Side-chain substitutions in a minibinder directed at a bacterial calpastatin

The site considered here, on a bacterial protein annotated as calpastatin, mixes nonpolar side chains with charged groups and loop backbone. A binder must cover the nonpolar surface while compensating any polar group that it cuts off from water. The candidate is a helical minibinder of 93 residues. All structures and binding outcomes described here are computed predictions, and none rests on experimental measurement.

Target sequence: MGEFLTSDGADPFDLRRFVDAQERVYSSVLSELRDGRKRSHWIWFIFPQLKALGRSPTAIRYGIASLAEASAYLDHDVLGPRLRECAQLVAGIEGSSADEIFGWPDNLKVRSSMTLFARATADNADFRAVLDRFYDGAEDALTVEQLAR

Starting binder sequence: SEEEEQEEEYADIDDMLRRQLLTFLAAKRMRHRAARAARGERATAAELAAEQAEERRMLRAFRRFMRVYKRVRSSLTKEQVQRAFEAFLRRFQ

In silico complex, binder last:
Amino acid sequence: MGEFLTSDGADPFDLRRFVDAQERVYSSVLSELRDGRKRSHWIWFIFPQLKALGRSPTAIRYGIASLAEASAYLDHDVLGPRLRECAQLVAGIEGSSADEIFGWPDNLKVRSSMTLFARATADNADFRAVLDRFYDGAEDALTVEQLAR
Amino acid sequence: SEEEEQEEEYADIDDMLRRQLLTFLAAKRMRHRAARAARGERATAAELAAEQAEERRMLRAFRRFMRVYKRVRSSLTKEQVQRAFEAFLRRFQ
Repeated sequence: MGEFLTSDGADPFDLRRFVDAQERVYSSVLSELRDGRKRSHWIWFIFPQLKALGRSPTAIRYGIASLAEASAYLDHDVLGPRLRECAQLVAGIEGSSADEIFGWPDNLKVRSSMTLFARATADNADFRAVLDRFYDGAEDALTVEQLAR
Repeated sequence: SEEEEQEEEYADIDDMLRRQLLTFLAAKRMRHRAARAARGERATAAELAAEQAEERRMLRAFRRFMRVYKRVRSSLTKEQVQRAFEAFLRRFQ
């Protein structure tokens, strides 16, 4: 059984912040990923990571607080399919490293994000494919430690 | 504004440098834990104290690195910052 889709209209995690942030840029995100190079500023809300890992205002604004929030993100009718689409595009990029695709330090944020979401669902092949392809299958240790607490 | 965007970029890079250090330390802790587990051993108090002392020393060195970086960062590209920080981490391998 997959993750539940919320249908009651409640947004206990304020996932709307991601929908709003993505609204005007998502087509550009797809174009850049299809080209194999990130060229504009969208990493925080397209590849979200644990809130506890970051200190900057943007990292806090778009940080995921818990596995429960990550699971709700994946169950969201818009956000879940978008994250999986982006992960699939990334996993399909040939001839480039994560550093070449995303630049430093955004390449590190992608690893943290894929680690988080791989742990948020049993149906995690999309996220593990990115880790396998670009990070030698290695999870982000800080994310793993934070989630073990 | 351009000023606000630059401040946000600096805050992001500062945050990510700290996270790289913490990730490096976490990886070292995981390797120590895995090695002991493979031998069927538990950490001694002395081993844990030594690991904590090394981490404190690295955190102090990181604070010194950051003071220098913040003075010169307007003159550096992201690639230069990345390379400088990788060199810093190599001191502690």

The binder's first helix runs from Trp104 and the Arg55 loop of the target toward the target's Glu145, while its third helix also meets Trp104. Each variant carries one substitution in the binder and is compared with the parent sequence, meaning the best design up to that point.

1. With Met16Phe in the binder's first helix, predicted affinity decreases sharply relative to the parent sequence. Methionine lies against Pro105, Leu108 and Lys109 of the target, and phenylalanine reaches the same residues. The list of neighbours therefore does not explain the loss, but a rigid ring may fit poorly where a flexible chain can adapt. New contacts elsewhere, including a hydrogen bond from binder Glu8 to target Thr58, do not compensate, and methionine stays.

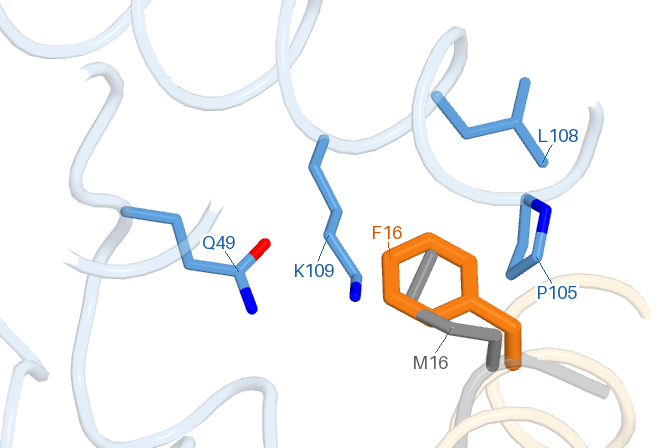
Met16Phe near target Gln49, Pro105, Leu108 and Lys109, with the old side chain in gray, the new one in orange and target residues in blue. Each close-up shows one of several predicted models, with close polar atoms joined by dashes; the text follows the consensus of the predictions, so the two can differ.

2. Once Ala11Ile is introduced into the first helix, the modelled interaction persists essentially unaltered. Alanine only grazes target Ser56, whereas isoleucine rests against both Arg55 and Ser56. Binder Asp15 gains a salt bridge to target Arg55, but binder Arg29 loses its bridge to target Glu145, and binder Asp12 leaves target Trp44. These gains and losses may cancel. The substitution is not adopted.

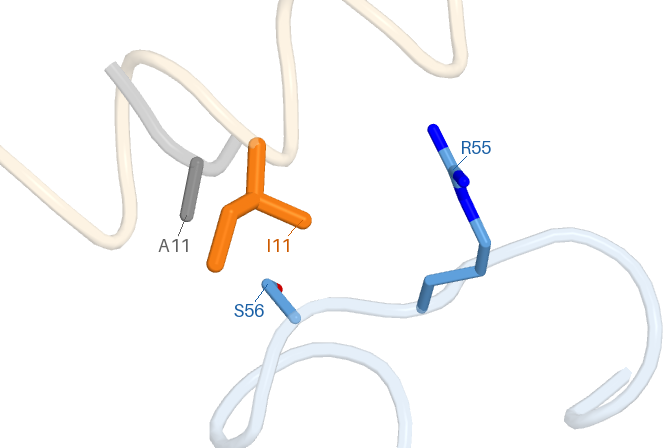
Ala11Ile beside Arg55 and Ser56 of the target.

3. The predicted interaction between the target and the Leu17Phe variant suffers. Both side chains contact target Trp104 from the first helix, so the ring finds no additional partner. Elsewhere, binder Arg19 gains a salt bridge to target Asp140 while binder Arg29 loses its own. The contacts offer no clear cause, although leucine's shape may suit the space beside the indole better. Leucine is retained.

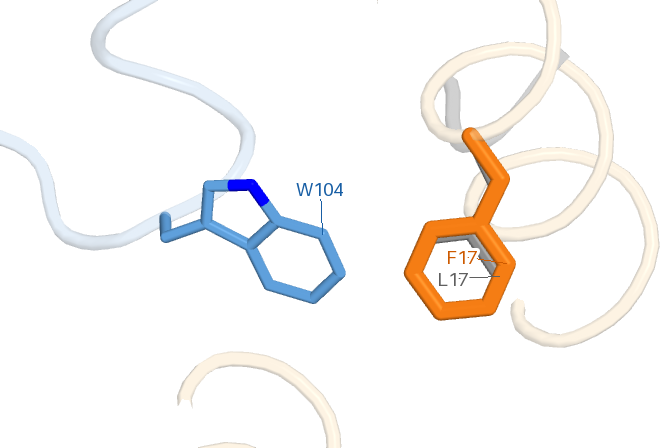
Leu17Phe next to Trp104 of the target.

4. Following Met16Pro, the complex is predicted to be far less stable. Proline touches target Trp104 and Pro105 but gives up methionine's contacts with Leu108 and Lys109. It also lacks the backbone amide hydrogen needed for helical hydrogen bonding, so both shorter reach and a disturbed first helix are plausible causes. The parent sequence stands.

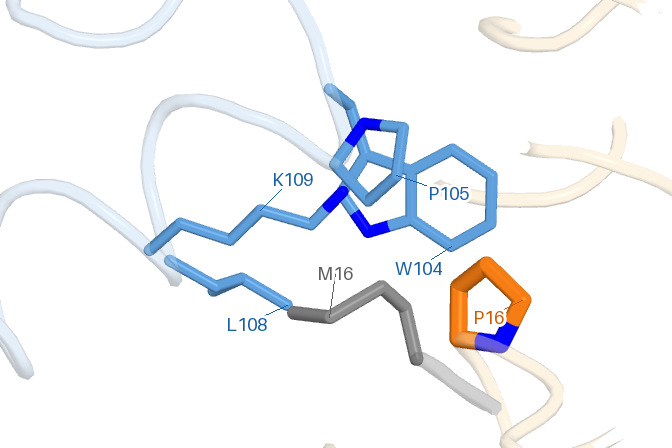
Met16Pro with target Trp104, Pro105, Leu108 and Lys109.

5. The computed interaction is largely undisturbed by Arg18Val. In the first helix, arginine lies against target Arg55, placing two positive charges close together. Valine keeps the contact and removes the repulsion, while the salt bridge between binder Arg29 and target Glu145 disappears. The repulsion may be mild to begin with, or its relief may be offset. The change is not carried forward.

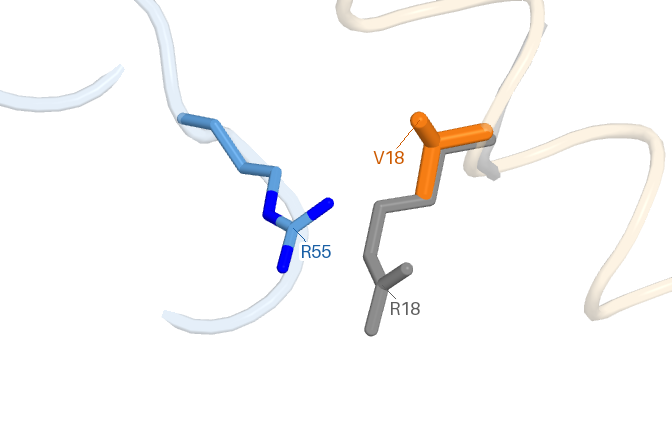
Arg18Val alongside Arg55 of the target.

6. Predicted binding under Val81Ala is preserved. This third-helix position touches target Trp104 with either side chain, and no other contact changes. Valine's extra methyl groups thus appear to contribute little, but removing them brings no advantage, and the parent sequence keeps valine.

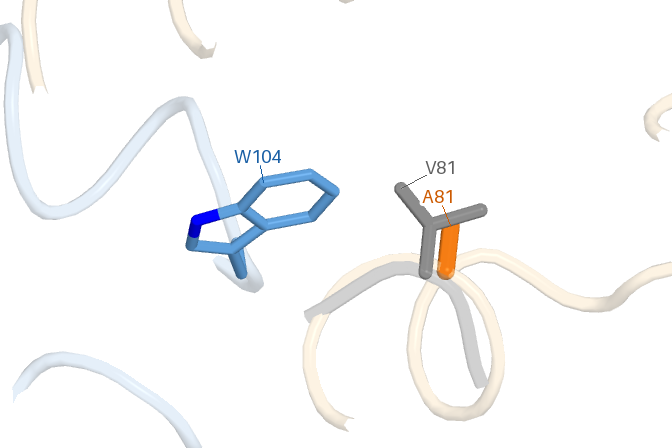
Val81Ala near Trp104 of the target.

7. With Thr23Asn in the first helix, predicted affinity increases relative to the parent sequence. Threonine makes only glancing contact with target Asp140, Ala141 and Leu142. Asparagine hydrogen bonds to Asp140 and to the backbone of Ala141, and settles against Leu142. Its amide extends further than threonine's hydroxyl and can both donate and accept hydrogen bonds, which probably suits the polar groups at the start of this target helix. Although binder Asp12 loses contact with target Trp44, this variant becomes the parent sequence.

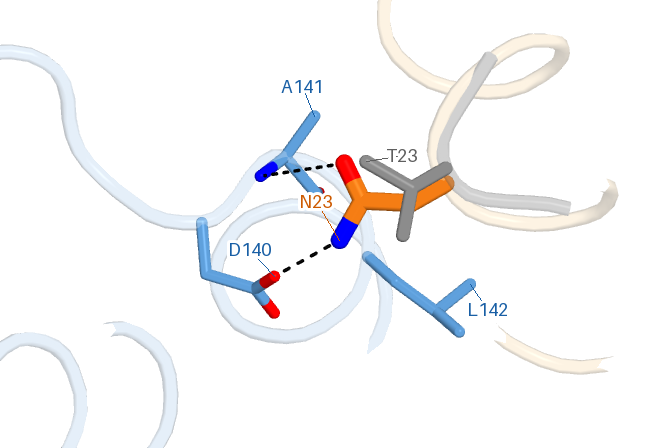
Thr23Asn with target Asp140, Ala141 and Leu142.

8. Once Gln20Arg is introduced, the modelled interaction weakens greatly. From the first helix, glutamine hydrogen bonds to target Trp104 and lies against Leu108, whereas arginine loses the bond and only brushes Leu108. Hydrogen bonds from binder Asn23 to the target's Ala141 backbone and from binder Gln82 to target Asp99 also vanish, though binder Arg19 gains one to the target's Leu108 backbone. A longer, charged side chain seems unable to take the amide's place without unsettling the interface. Glutamine remains.

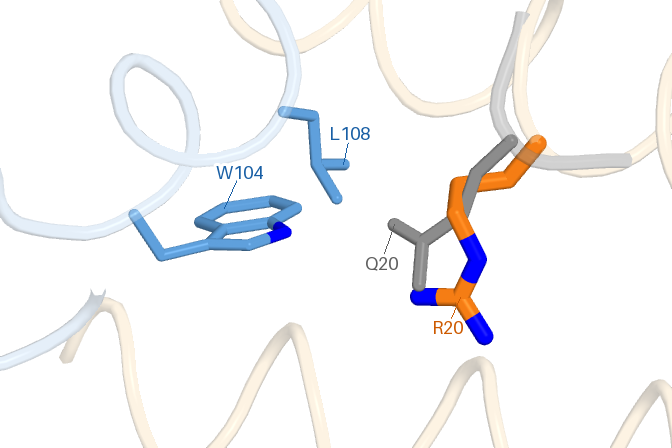
Gln20Arg near Trp104 and Leu108 of the target.

9. The computed interaction between the target and the Arg29Phe variant suffers. Arginine, further along the first helix, forms a salt bridge with target Glu145, while phenylalanine finds no lasting partner. Binder Ala26 also leaves target Ala141, and binder Arg18 loses a hydrogen bond to the target's Leu53 backbone. Since the salt bridge disappears without evident cost in variants 2 and 5, the penalty may reflect this wider loosening, or an aromatic ring poorly suited to an acidic neighbour. Arginine is kept.

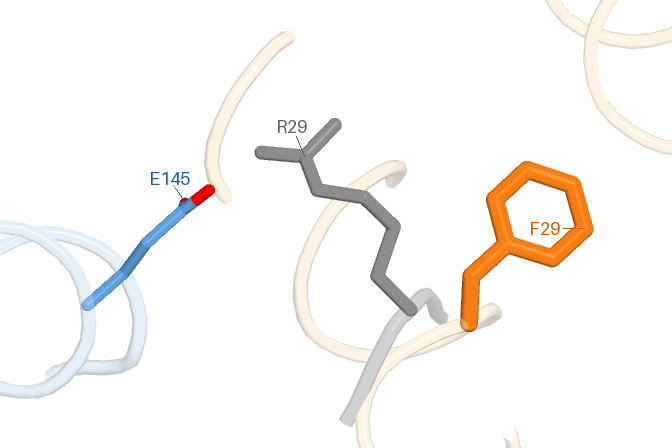
Arg29Phe with Glu145 of the target.

10. Following Met16Gln, the complex is predicted to be less stable. Glutamine still meets target Pro105 and Lys109 but no longer Leu108. It resembles methionine in length and flexibility, so the loss suggests that nonpolar character matters here as well as shape. Renewed contact between binder Asp12 and target Trp44 does not make up the difference, and the variant is set aside.

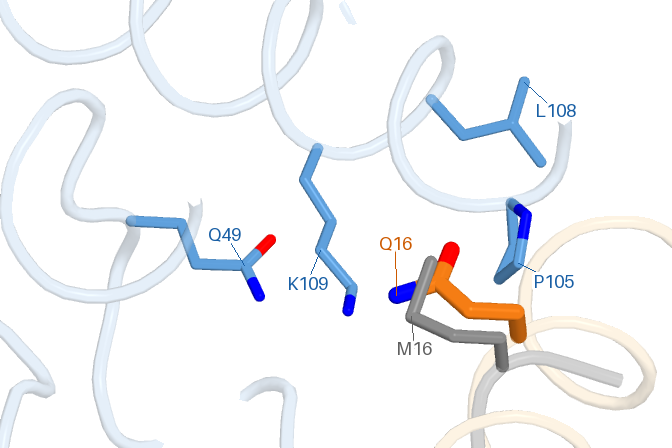
Met16Gln among target Gln49, Pro105, Leu108 and Lys109.

11. Owing to Met16Tyr, the modelled interaction is severely undermined. Tyrosine keeps methionine's contacts with target Pro105, Leu108 and Lys109 and adds a hydrogen bond to Gln49. However, binder Asn23 loses its hydrogen bonds to target Asp140 and Ala141, with binder Arg19 now pairing with Asp140, and binder Ala26 parts from Ala141. As with phenylalanine, the ring may be too bulky, in this case disturbing contacts further along the helix. The parent sequence is unchanged.

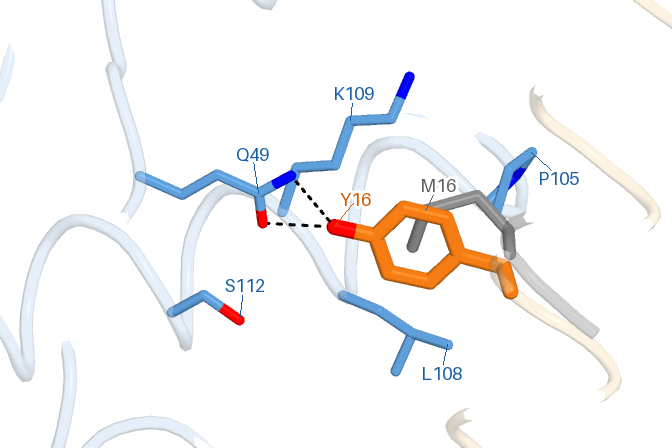
Met16Tyr with target Gln49, Pro105, Leu108, Lys109 and Ser112.

12. Predicted binding under Arg19Gln is improved. Arginine, in the first helix, hydrogen bonds to target Gln49 and Ser112 and lies against Leu53. Glutamine gives up Ser112 but retains the other partners. Meanwhile, binder Asp12 regains target Trp44, binder Asp15 bonds to the backbone of target Ser56, and binder Ala26 reaches target Glu145. A smaller, neutral side chain may let the helix seat more closely along its length. This variant, which also carries Asn23, becomes the parent sequence.

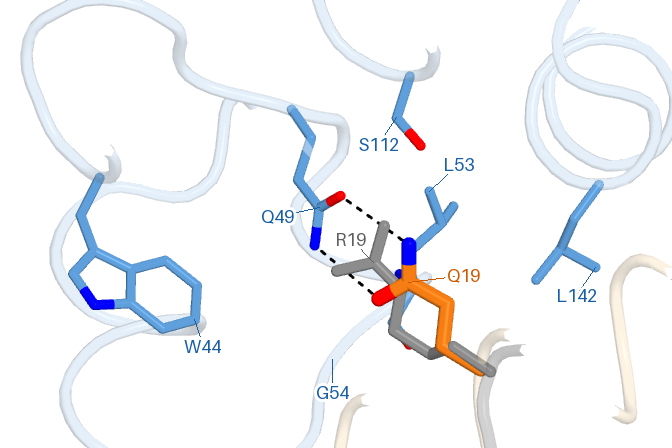
Arg19Gln among target Trp44, Gln49, Leu53, Gly54, Ser112 and Leu142.

13. With Met16Glu, predicted affinity decreases relative to the parent sequence. Glutamate keeps contact with target Pro105 and Leu108 and forms a salt bridge with Lys109. Yet binder Gln20 loses its hydrogen bond to target Trp104, and binder Asn23 loses its bonds to the target backbone at Ala141 and Leu142. The ion pair probably fails to repay the cost of stripping water from a carboxylate in this largely nonpolar setting. Methionine is again retained.

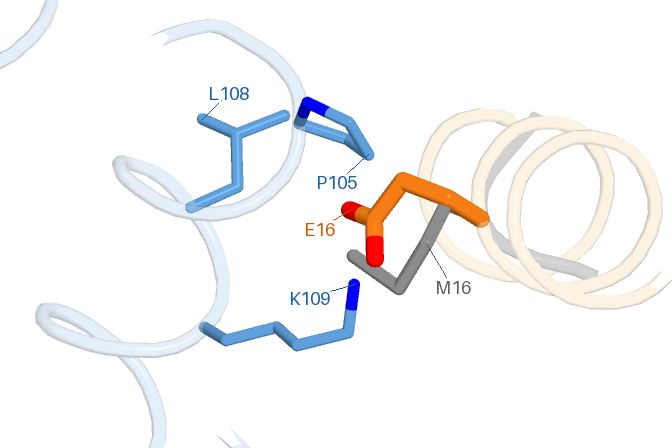
Met16Glu beside target Pro105, Leu108 and Lys109.

14. Once Lys78Arg is introduced into the third helix, the computed interaction remains much as before. In the parent sequence, lysine scarcely reaches target Trp104 and Pro105, while arginine hydrogen bonds to the Trp104 backbone. A bond at the margin of the interface, in competition with water, may be worth little. The substitution is not taken up.

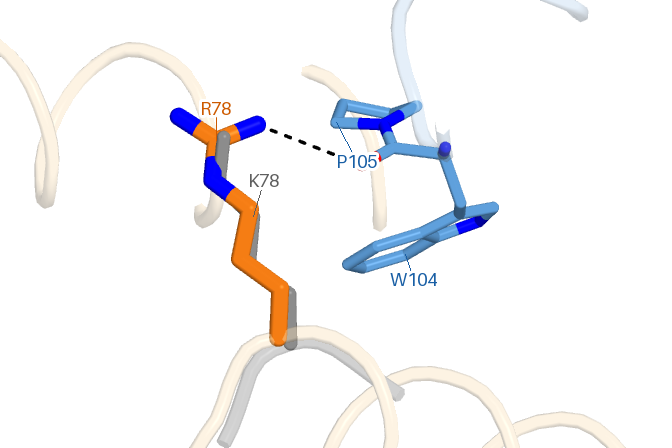
Lys78Arg near Trp104 and Pro105 of the target.

15. The predicted interaction between the target and the Gln19Tyr variant suffers. Tyrosine stays against target Leu53, adds contact with Leu142 and hydrogen bonds to Asp140, but abandons the bond to Gln49 that both arginine and glutamine make. Taken together, these side chains suggest that the position favors a compact partner for Gln49 over a larger residue with more contacts. Glutamine stays.

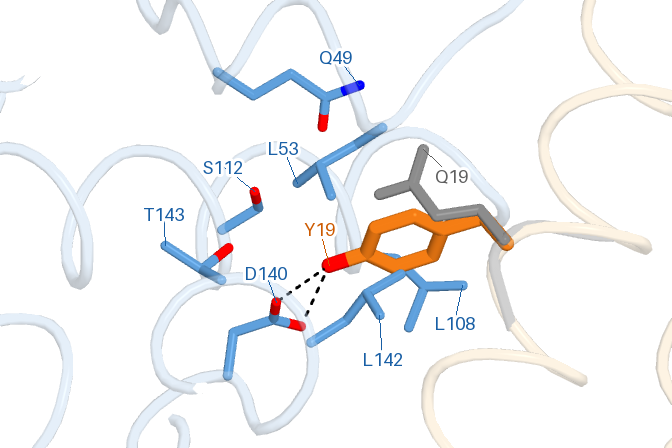
Gln19Tyr with target Gln49, Leu53, Leu108, Ser112, Asp140, Leu142 and Thr143.

The best design overall is variant 12, which combines Thr23Asn with Arg19Gln and is predicted to bind far better than the starting sequence.

Final binder sequence: SEEEEQEEEYADIDDMLRQQLLNFLAAKRMRHRAARAARGERATAAELAAEQAEERRMLRAFRRFMRVYKRVRSSLTKEQVQRAFEAFLRRFQ

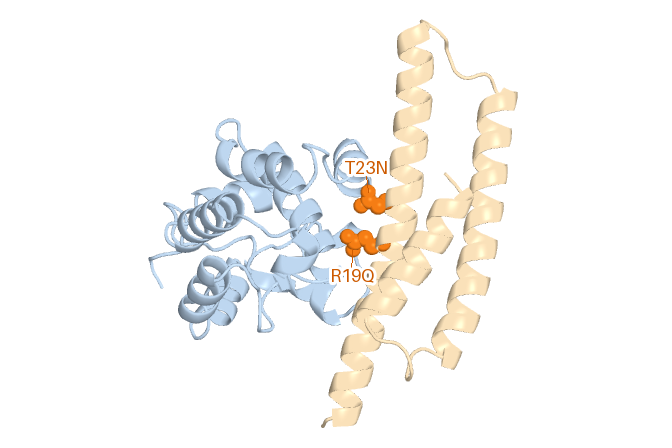
The whole final complex, with the target in pale blue, the binder in pale orange and the side chains that differ from the start as orange spheres.

The predictions favor an interface carried by the middle of the binder's first helix. Position 16 calls for a flexible, nonpolar side chain against target Pro105, Leu108 and Lys109, with methionine preferred to every alternative tried. Neutral amides are favored at the nearby polar sites: binder Gln19 for target Gln49, binder Gln20 for target Trp104, and binder Asn23 for target Asp140 and the backbone of Ala141 and Leu142. Leucine is preferred at binder position 17, beside target Trp104, and arginine at position 29, opposite target Glu145. Binder positions 11, 18, 78 and 81 each tolerate the one substitution tested, without predicted benefit.

The computed results argue against aromatic rings at binder positions 16, 17, 19 and 29, against proline or a polar side chain at 16, and against arginine at 20. They also caution against valuing a new hydrogen bond or salt bridge in isolation, since this target appears to favor side chains that find a partner while leaving the rest of the helix well seated.